The target was a serine kinase from Alphaproteobacteria, possibly a single domain of it: MSHPDDTAPADGELRRTATITNQRGLHARASAKFVKLVATFDAEISVRRGESVVSGESIMGLMMLAAGPGTTVELRAMGVQADAAMAALLDLINRKFDEE

The starting design was a minibinder of 89 residues: EPKSFAEKFQAYLDKHGLEEKVDEIFKDSKDDEALDAFDEIMEFAMENPDKKEALDEALKRFGGYFTAEQLEVIKSAIEIFKEVYLASQ

Modelled complex:
């Protein structure tokens, strides 16, 4: 019932859900694309699946979520470019990480 | 209550200081063949998580794009992953 993830977002933190739809999910190449995109923004990114929250700057962390096709994750963004980062990351996911 | 798989894995990664080391291997995404090799190693290891020889075989087969130091980091991270996975069953 009381998950840490159910608390209200911190001031200035954005939270959005996204569904992973590429066939390989958050495998190494997709995770690397995610991390590379995050690095272009002045924003702190994390990703939650269930009770697990990992850094959006960690390839191993993202892979650890084991988010395959159909998996819903929650993106969290904070910082001066949080809005731009969130939009870009949602777009990357919606394009299936430019893969099948 | 037992810790979740992700909590156990993260604790082991932090204990061994491996998360940043793995990320340093792949921070330049121009190494697409290295990322593909890492995917192959992980897939091979996850297909046979209880067989120790599977990881050594995967590293031999797919590890040519990595330095010896990088291979040690990769092997350690995957050994931790497998150990946590097996303990979670």
């Amino acid at each position: 019932m009381s998950h840490p993830d159910d608390t209200a977002p911190a001031d200035g933190e954005l939270r959005r859900t996204a569904t992973i739809t590429n066939q390989r999910g958050l495998h190494a190449r997709a995770s690397a694309k995610f991390v590379k995109l995050v690095a272009t923004f002045d924003a702190e990114i994390s990703v939650r699946r269930g009770e697990s929250v990992v850094s959006g700057e960690s390839i191993m962390g993202l892979m650890m979520l084991a988010a395959g096709p159909g998996t819903t994750v929650e993106l969290r963004a904070m910082g001066v470019q949080a809005d731009a980062a969130m939009a870009a990351l949602l777009d990357l996911i919606n394009r299936k990480f430019d893969e099948e | 209550e037992p810790k979740s798989f992700a909590e156990k894995f993260q604790a082991y990664l932090d204990k061994h200081g491996l998360e940043e080391k793995v990320d340093e291997i792949f921070k330049d995404s121009k190494d697409d063949e290295a990322l593909d090799a890492f995917d192959e190693i992980m897939e091979f290891a996850m297909e046979n998580p209880d067989k120790k020889e599977a990881l050594d075989e995967a590293l031999k087969r797919f590890g040519g794009y990595f330095t010896a130091e990088q291979l040690e980091v990769i092997k350690s991270a995957i050994e931790i992953f497998k150990e946590v996975y097996l303990a979670s069953q």

The target site combined a nonpolar helical patch (I59, M60, M63, M64), a basic region (R24, H27, R29, K36) around A28 and A32, and a strand and loop running from S52 to S58. The binder covered the patch with F9, V22, F26 and F38, and faced the basic region with acidic residues on its third helix. All structures and changes in binding described here were computed, not measured. Every swap was in the binder, and each candidate was built on and compared with the current lead, initially the starting design.

The first candidate, E43Y, replaced a third-helix glutamate that formed a salt bridge with target R24. Predicted binding was reduced. Tyrosine found no steady partner, and binder L35 lost touch with target A28. The arginine probably needed a complementary charge.

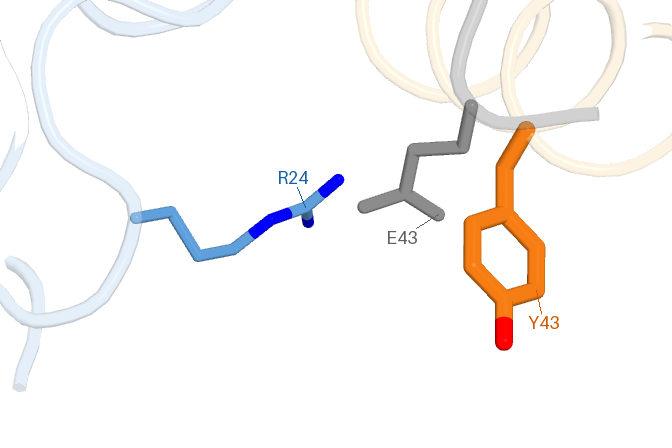
E43Y near target R24, with the old side chain gray, the new one orange and target residues blue. The close-ups each come from a single predicted structure, whose polar contacts are dashed; the discussion ignores those that don't recur across predictions.

S4T/L35W changed a loop serine that grazed target S52 and a third-helix leucine resting on target A28 and A32. The pair was predicted to weaken binding. T4 lay against target E51, W35 against R29 and A32, and binder D23 lost its hydrogen bond to the target backbone. The bulky ring may have displaced the helix, though either swap could have contributed.

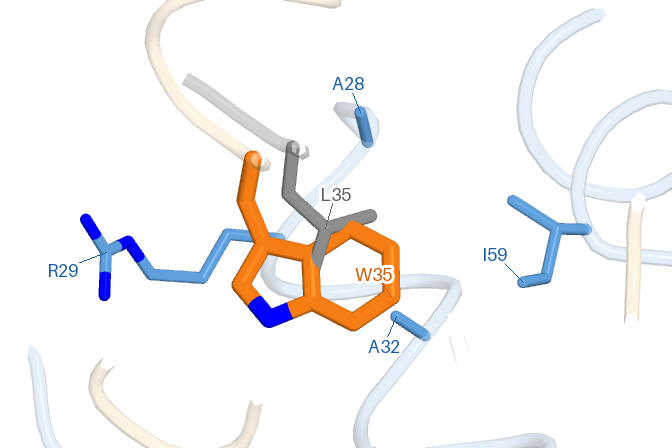
L35W with target A28, R29, A32 and I59.

L35Q put a polar side chain of similar size against the same two alanines. It was expected to reduce affinity. Glutamine touched target R29 and A32 but left A28, and its amide was probably a poor match for the alanine methyl groups.

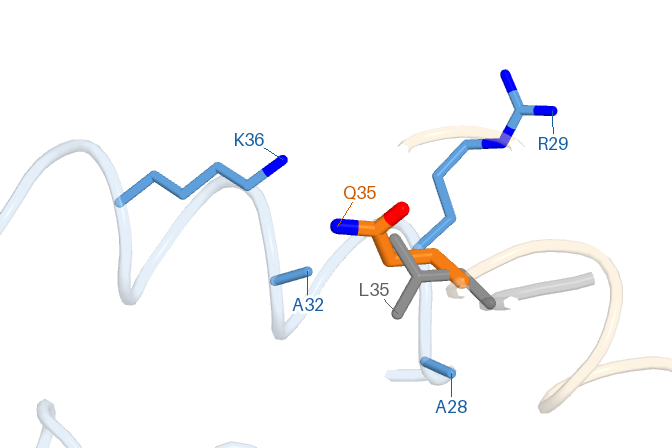
L35Q with target A28, R29, A32 and K36.

E7Q/L35W combined the tryptophan with a swap at a first-helix glutamate that had no steady target contact. Predicted binding was reduced, but the model could not place this binder reliably, leaving the structural cause unknown.

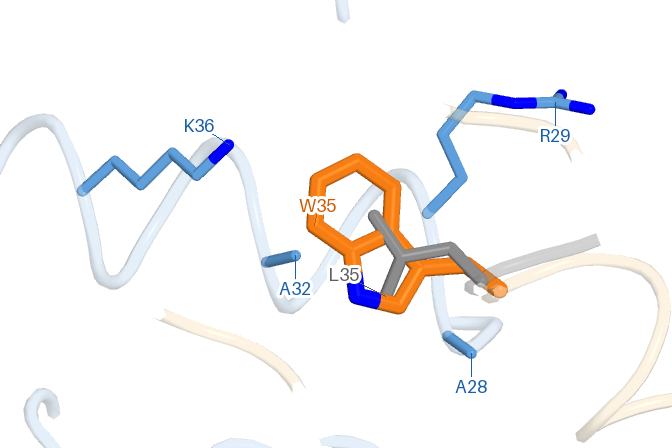
L35W beside target A28, R29, A32 and K36.

D32F replaced a third-helix aspartate that lay against target R29 and formed a salt bridge with it. This was predicted to weaken binding. The ring touched target R29 and K33, while binder E19 and D23 lost their hydrogen bonds to the target. Nonpolar contact apparently could not replace the charge pair.

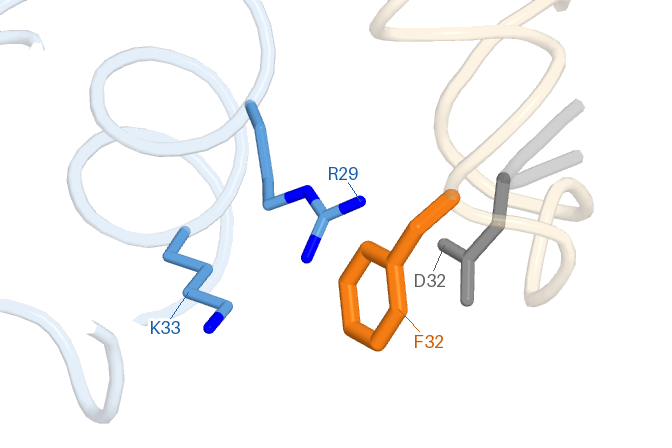
D32F with target R29 and K33.

D32I/L35W altered both the partner of target R29 and the leucine on the alanines. The pair was expected to reduce affinity sharply. No trustworthy pose emerged, so lost charge and added bulk were only plausible explanations.

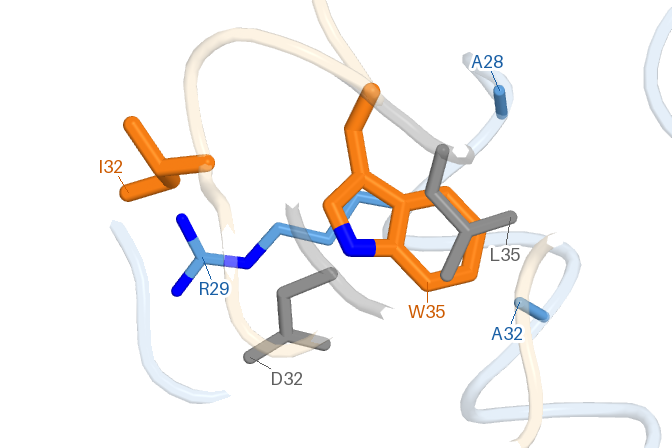
D32I/L35W with target A28, R29 and A32.

In D23N/Y65L, the second-helix aspartate had hydrogen-bonded to the backbone of target I59, whereas the fourth-helix tyrosine had no lasting contact. Predicted binding was improved, and this candidate became the current lead. N23 bonded to the backbone of both E57 and I59 and rested on I59; L65 stayed off the target. Binder S4 and E7 also gained hydrogen bonds to the target strand. An amide can donate as well as accept hydrogen bonds, which may have suited this backbone, but the two swaps were never separated.

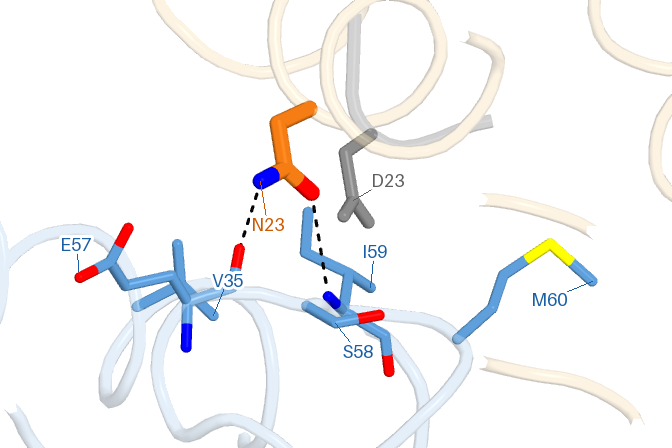
D23N with target V35, E57, S58, I59 and M60.

L35W was then tried alone, at a leucine that now touched target A28, R29 and A32. It was predicted to weaken binding greatly. Tryptophan kept A28 and R29, but binder D36 lost its salt bridge to R29 and binder Q10 lost contacts with the target strand. The ring was probably too large to let the rest of the binder settle.

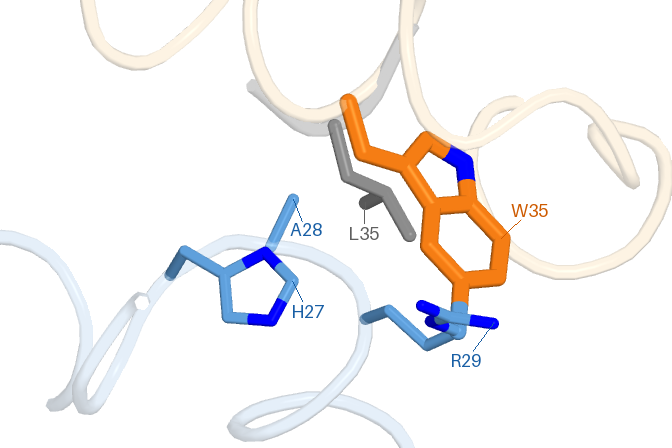
L35W with target H27, A28 and R29, the old binder overlaid on the new pose.

F9Y/D39T changed a first-helix phenylalanine on target M60 and M64, along with a third-helix aspartate that paired with target R24 and hydrogen-bonded to H27 and the A28 backbone. Predicted binding was reduced. Y9 retained only M64, and T39 merely leaned on A28 and R29. Losing the aspartate's polar network was a likely cost, although a hydroxyl beside the methionines may also have hurt.

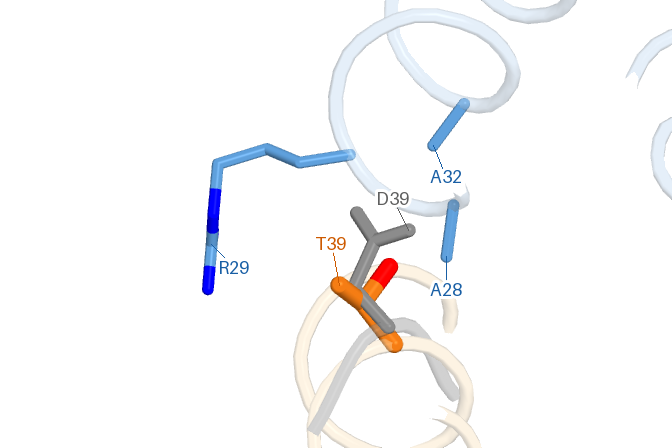
D39T with target A28, R29 and A32, the old binder overlaid on the new pose.

S4T added a methyl group to the serine, which by now touched and hydrogen-bonded to target S52. Predicted binding was essentially unchanged, and the current lead stayed. Threonine rested on target E51 instead, suggesting that the bond to S52 mattered little.

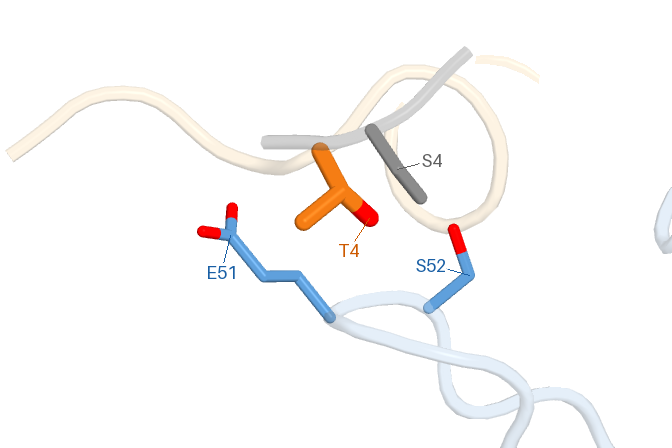
S4T with target E51 and S52.

Q10H/E19Y replaced a first-helix glutamine, which touched target V54 and S55 and bonded to the S55 backbone, and a second-helix glutamate hydrogen-bonded to target S58. The candidate was expected to reduce affinity. H10 had no persistent contact, and Y19 touched S58 without bonding to it. One or both rings probably failed to position a polar group as the original side chains had.

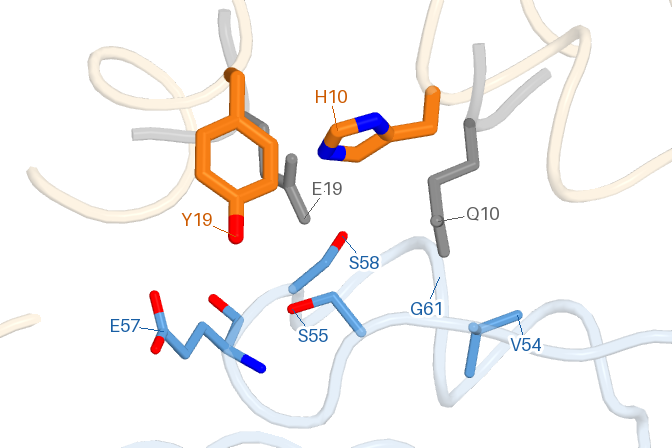
Q10H/E19Y with target V54, S55, E57, S58 and G61.

F81I exchanged a fifth-helix phenylalanine that lay on target M64. It was predicted to strengthen binding and became the current lead. Isoleucine itself made no steady target contact. Elsewhere, binder E7 and Q10 gained contacts with target V53 and S58, and binder D28 paired with target K36, while binder F26 left I59 and L35 left A32. The smaller side chain may have allowed the whole binder to reseat.

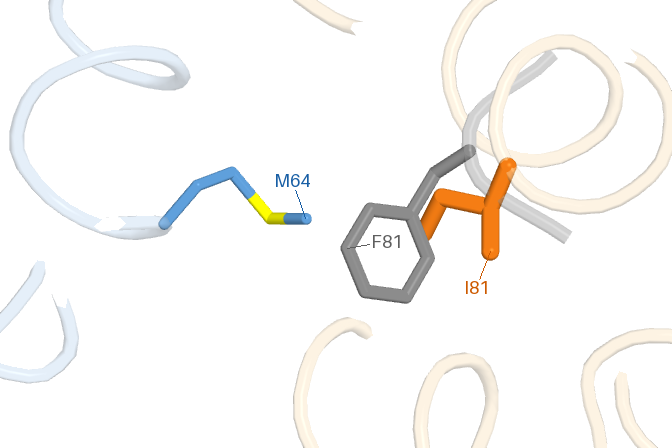
F81I with target M64.

E7Q/S29D changed a glutamate that now touched target S52 and V53 and bonded to the V53 backbone, plus a loop serine that only brushed target R29. Predicted binding was greatly reduced. Q7 kept only S52, and D29 formed a salt bridge with target K36 as binder D28 lost its own. The new charge thus seemed to displace an existing pair while the hold on the strand loosened.

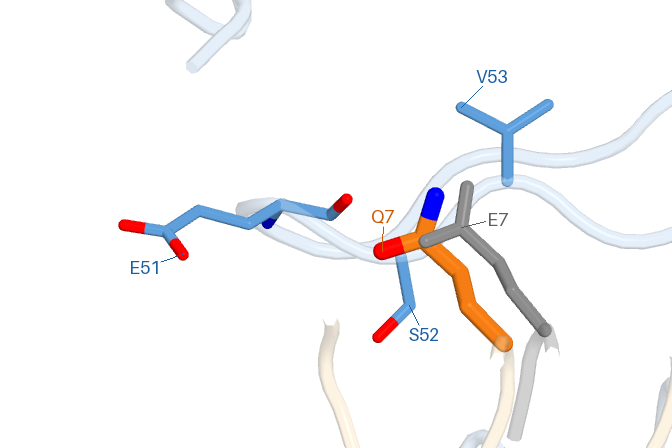
E7Q with target E51, S52 and V53.

L35W was tried on this lead too, where the leucine touched target A28 and R29. It was expected to reduce affinity substantially. Tryptophan kept both and added A32, yet binder F5 and E7 lost contact with target M64 and V53. Extra bulk here probably cost the fit elsewhere.

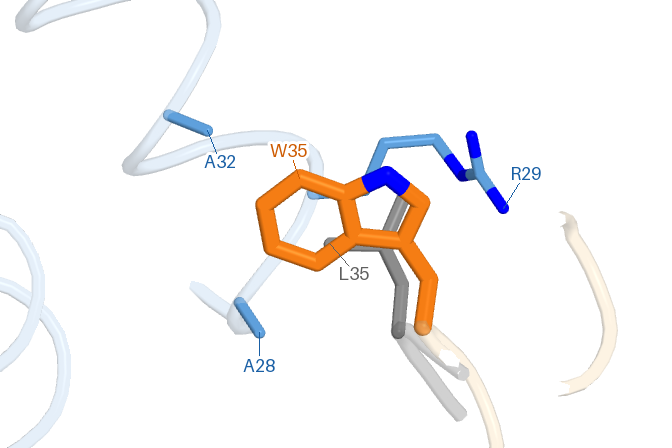
L35W against target A28, R29 and A32.

E7D shortened the glutamate lying along target S52 and V53. Predicted binding was reduced. Aspartate preserved the charge and the backbone hydrogen bond but no longer packed against V53, and binder F5 and Q10 lost contact with target M64 and S58. Side-chain reach appeared to matter.

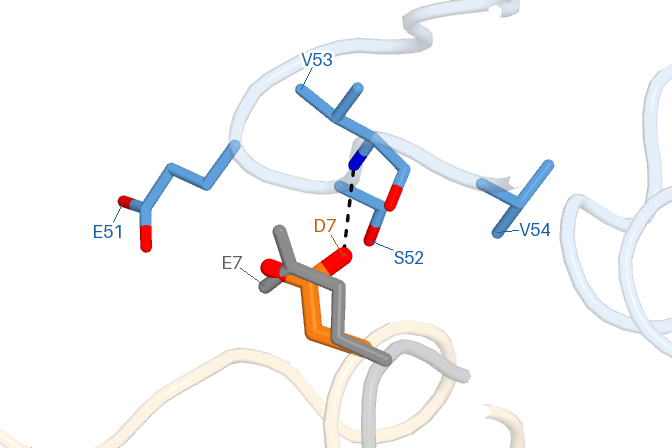
E7D with target E51, S52, V53 and V54.

L35W/M42F changed the leucine on target A28 and R29 together with a third-helix methionine on target M60, M63 and M64. This was predicted to weaken binding. F42 kept all those methionine contacts and W35 added A32, but binder N23 lost its bond to target I59 and binder D28 its bridge to K36. The penalty was milder than for L35W alone, so phenylalanine may have offset part of it.

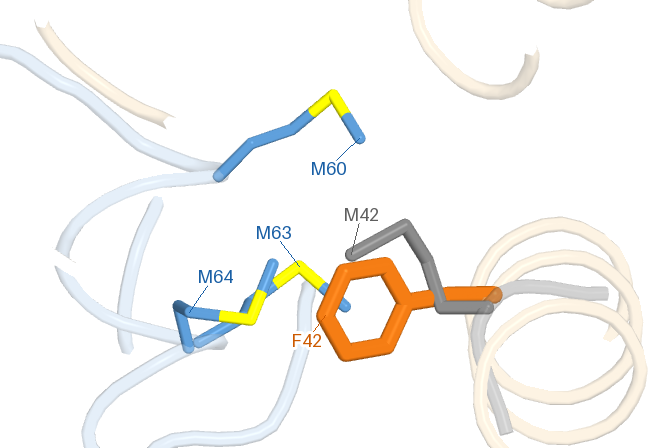
M42F with target M60, M63 and M64.

S4T/V22L altered the serine bonded to target S52 and a second-helix valine resting on target M60. The pair was predicted to weaken binding markedly. T4 kept its bond and also touched target E51, and L22 stayed on M60, but binder F5 and A77 lost contact with M64 and M60. Since S4T had been neutral on an earlier lead, crowding by leucine was the likelier cause, though unproven.

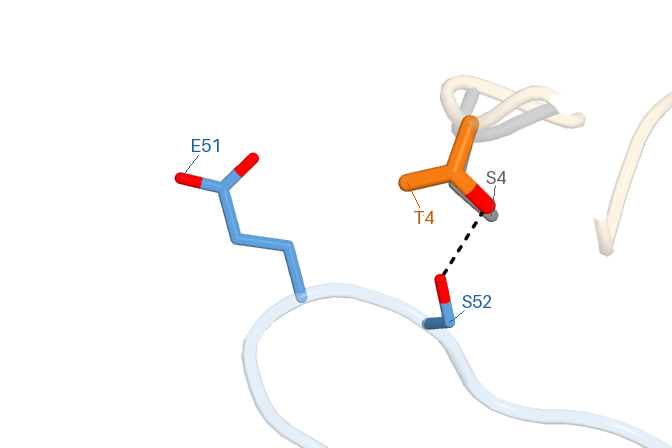
S4T beside target E51 and S52.

E7Q alone removed the charge from the glutamate bonded to the target V53 backbone. It was expected to reduce affinity. Glutamine still touched S52 and V53 but lost the hydrogen bond, and binder D36 lost a salt bridge to target R24. Taken with E7D, this suggested that both length and charge counted. The larger penalty for E7Q/S29D implied an added cost from S29D.

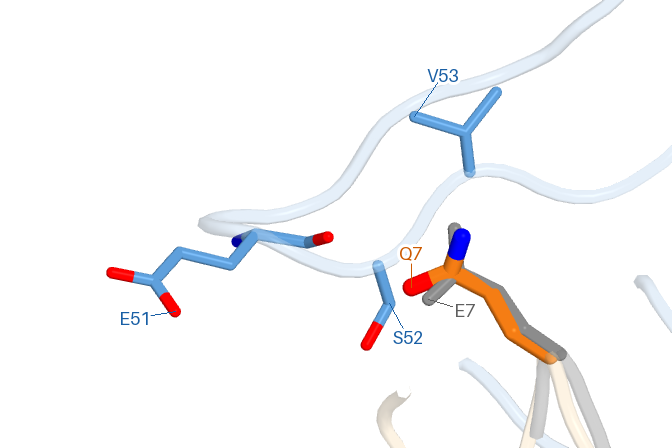
E7Q beside target E51, S52 and V53.

Q10D/M42F replaced the glutamine touching target V54, S55 and S58 and the methionine on target M60, M63 and M64. Predicted binding was improved, making this the current lead. D10 kept the bond to the S55 backbone and added one to S58, while F42 covered the same methionines. Binder E19 gained contact with target E57, although E7 lost its backbone bond. A short hydrogen-bond acceptor and a ring against sulfur-containing side chains were both plausible gains, but neither was tested alone.

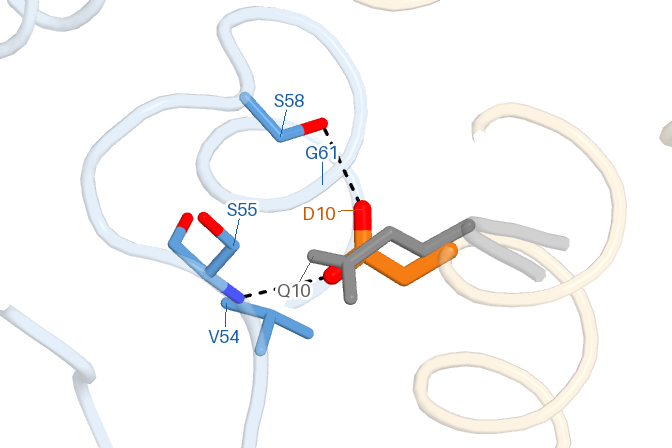
Q10D with target V54, S55, S58 and G61.

That candidate was the best overall, carrying D23N, Y65L, F81I, Q10D and M42F. Its predicted binding was greatly improved over the start, and its interface was modelled with confidence.

Its sequence was: EPKSFAEKFDAYLDKHGLEEKVNEIFKDSKDDEALDAFDEIFEFAMENPDKKEALDEALKRFGGLFTAEQLEVIKSAIEIIKEVYLASQ

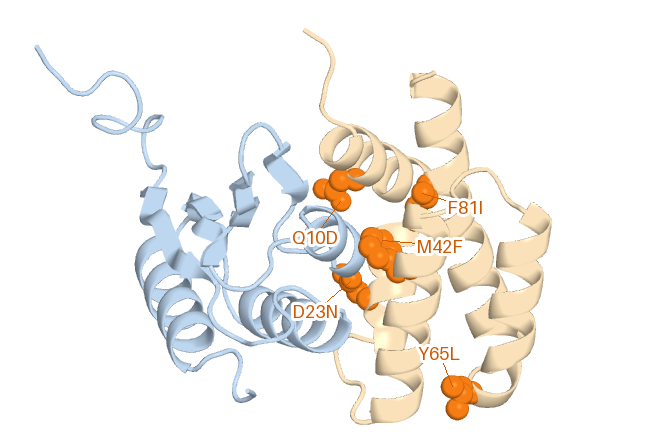
The final complex, with the target pale blue, the binder pale orange and side chains that differ from the start as orange spheres.

The predictions favored a closely fitted nonpolar cover for target M60, M63 and M64, supplied by binder residues including F9, V22, F38 and F42. Isoleucine was preferred to phenylalanine at binder position 81, and touched M64 in the final model. Along the target's strand and loop, the predictions favored binder E7 beside V53, with D10, E19 and N23 hydrogen-bonding to the stretch from S55 to I59. The basic region called for acids: binder D32 for target R29, D39 for R24 and H27, and D28 for K36, with E43 also worth keeping. Binder position 35 suited a modest nonpolar side chain, leucine, against target A28 and R29.

The predictions disfavored tryptophan or glutamine at binder position 35, aromatic rings in place of the acids facing the arginines, and a shorter or neutral residue at position 7. Leucine at 22 and aspartate at 29 were also suspect, though tested only alongside other swaps. A new local contact was of little value when it unsettled the rest of the interface.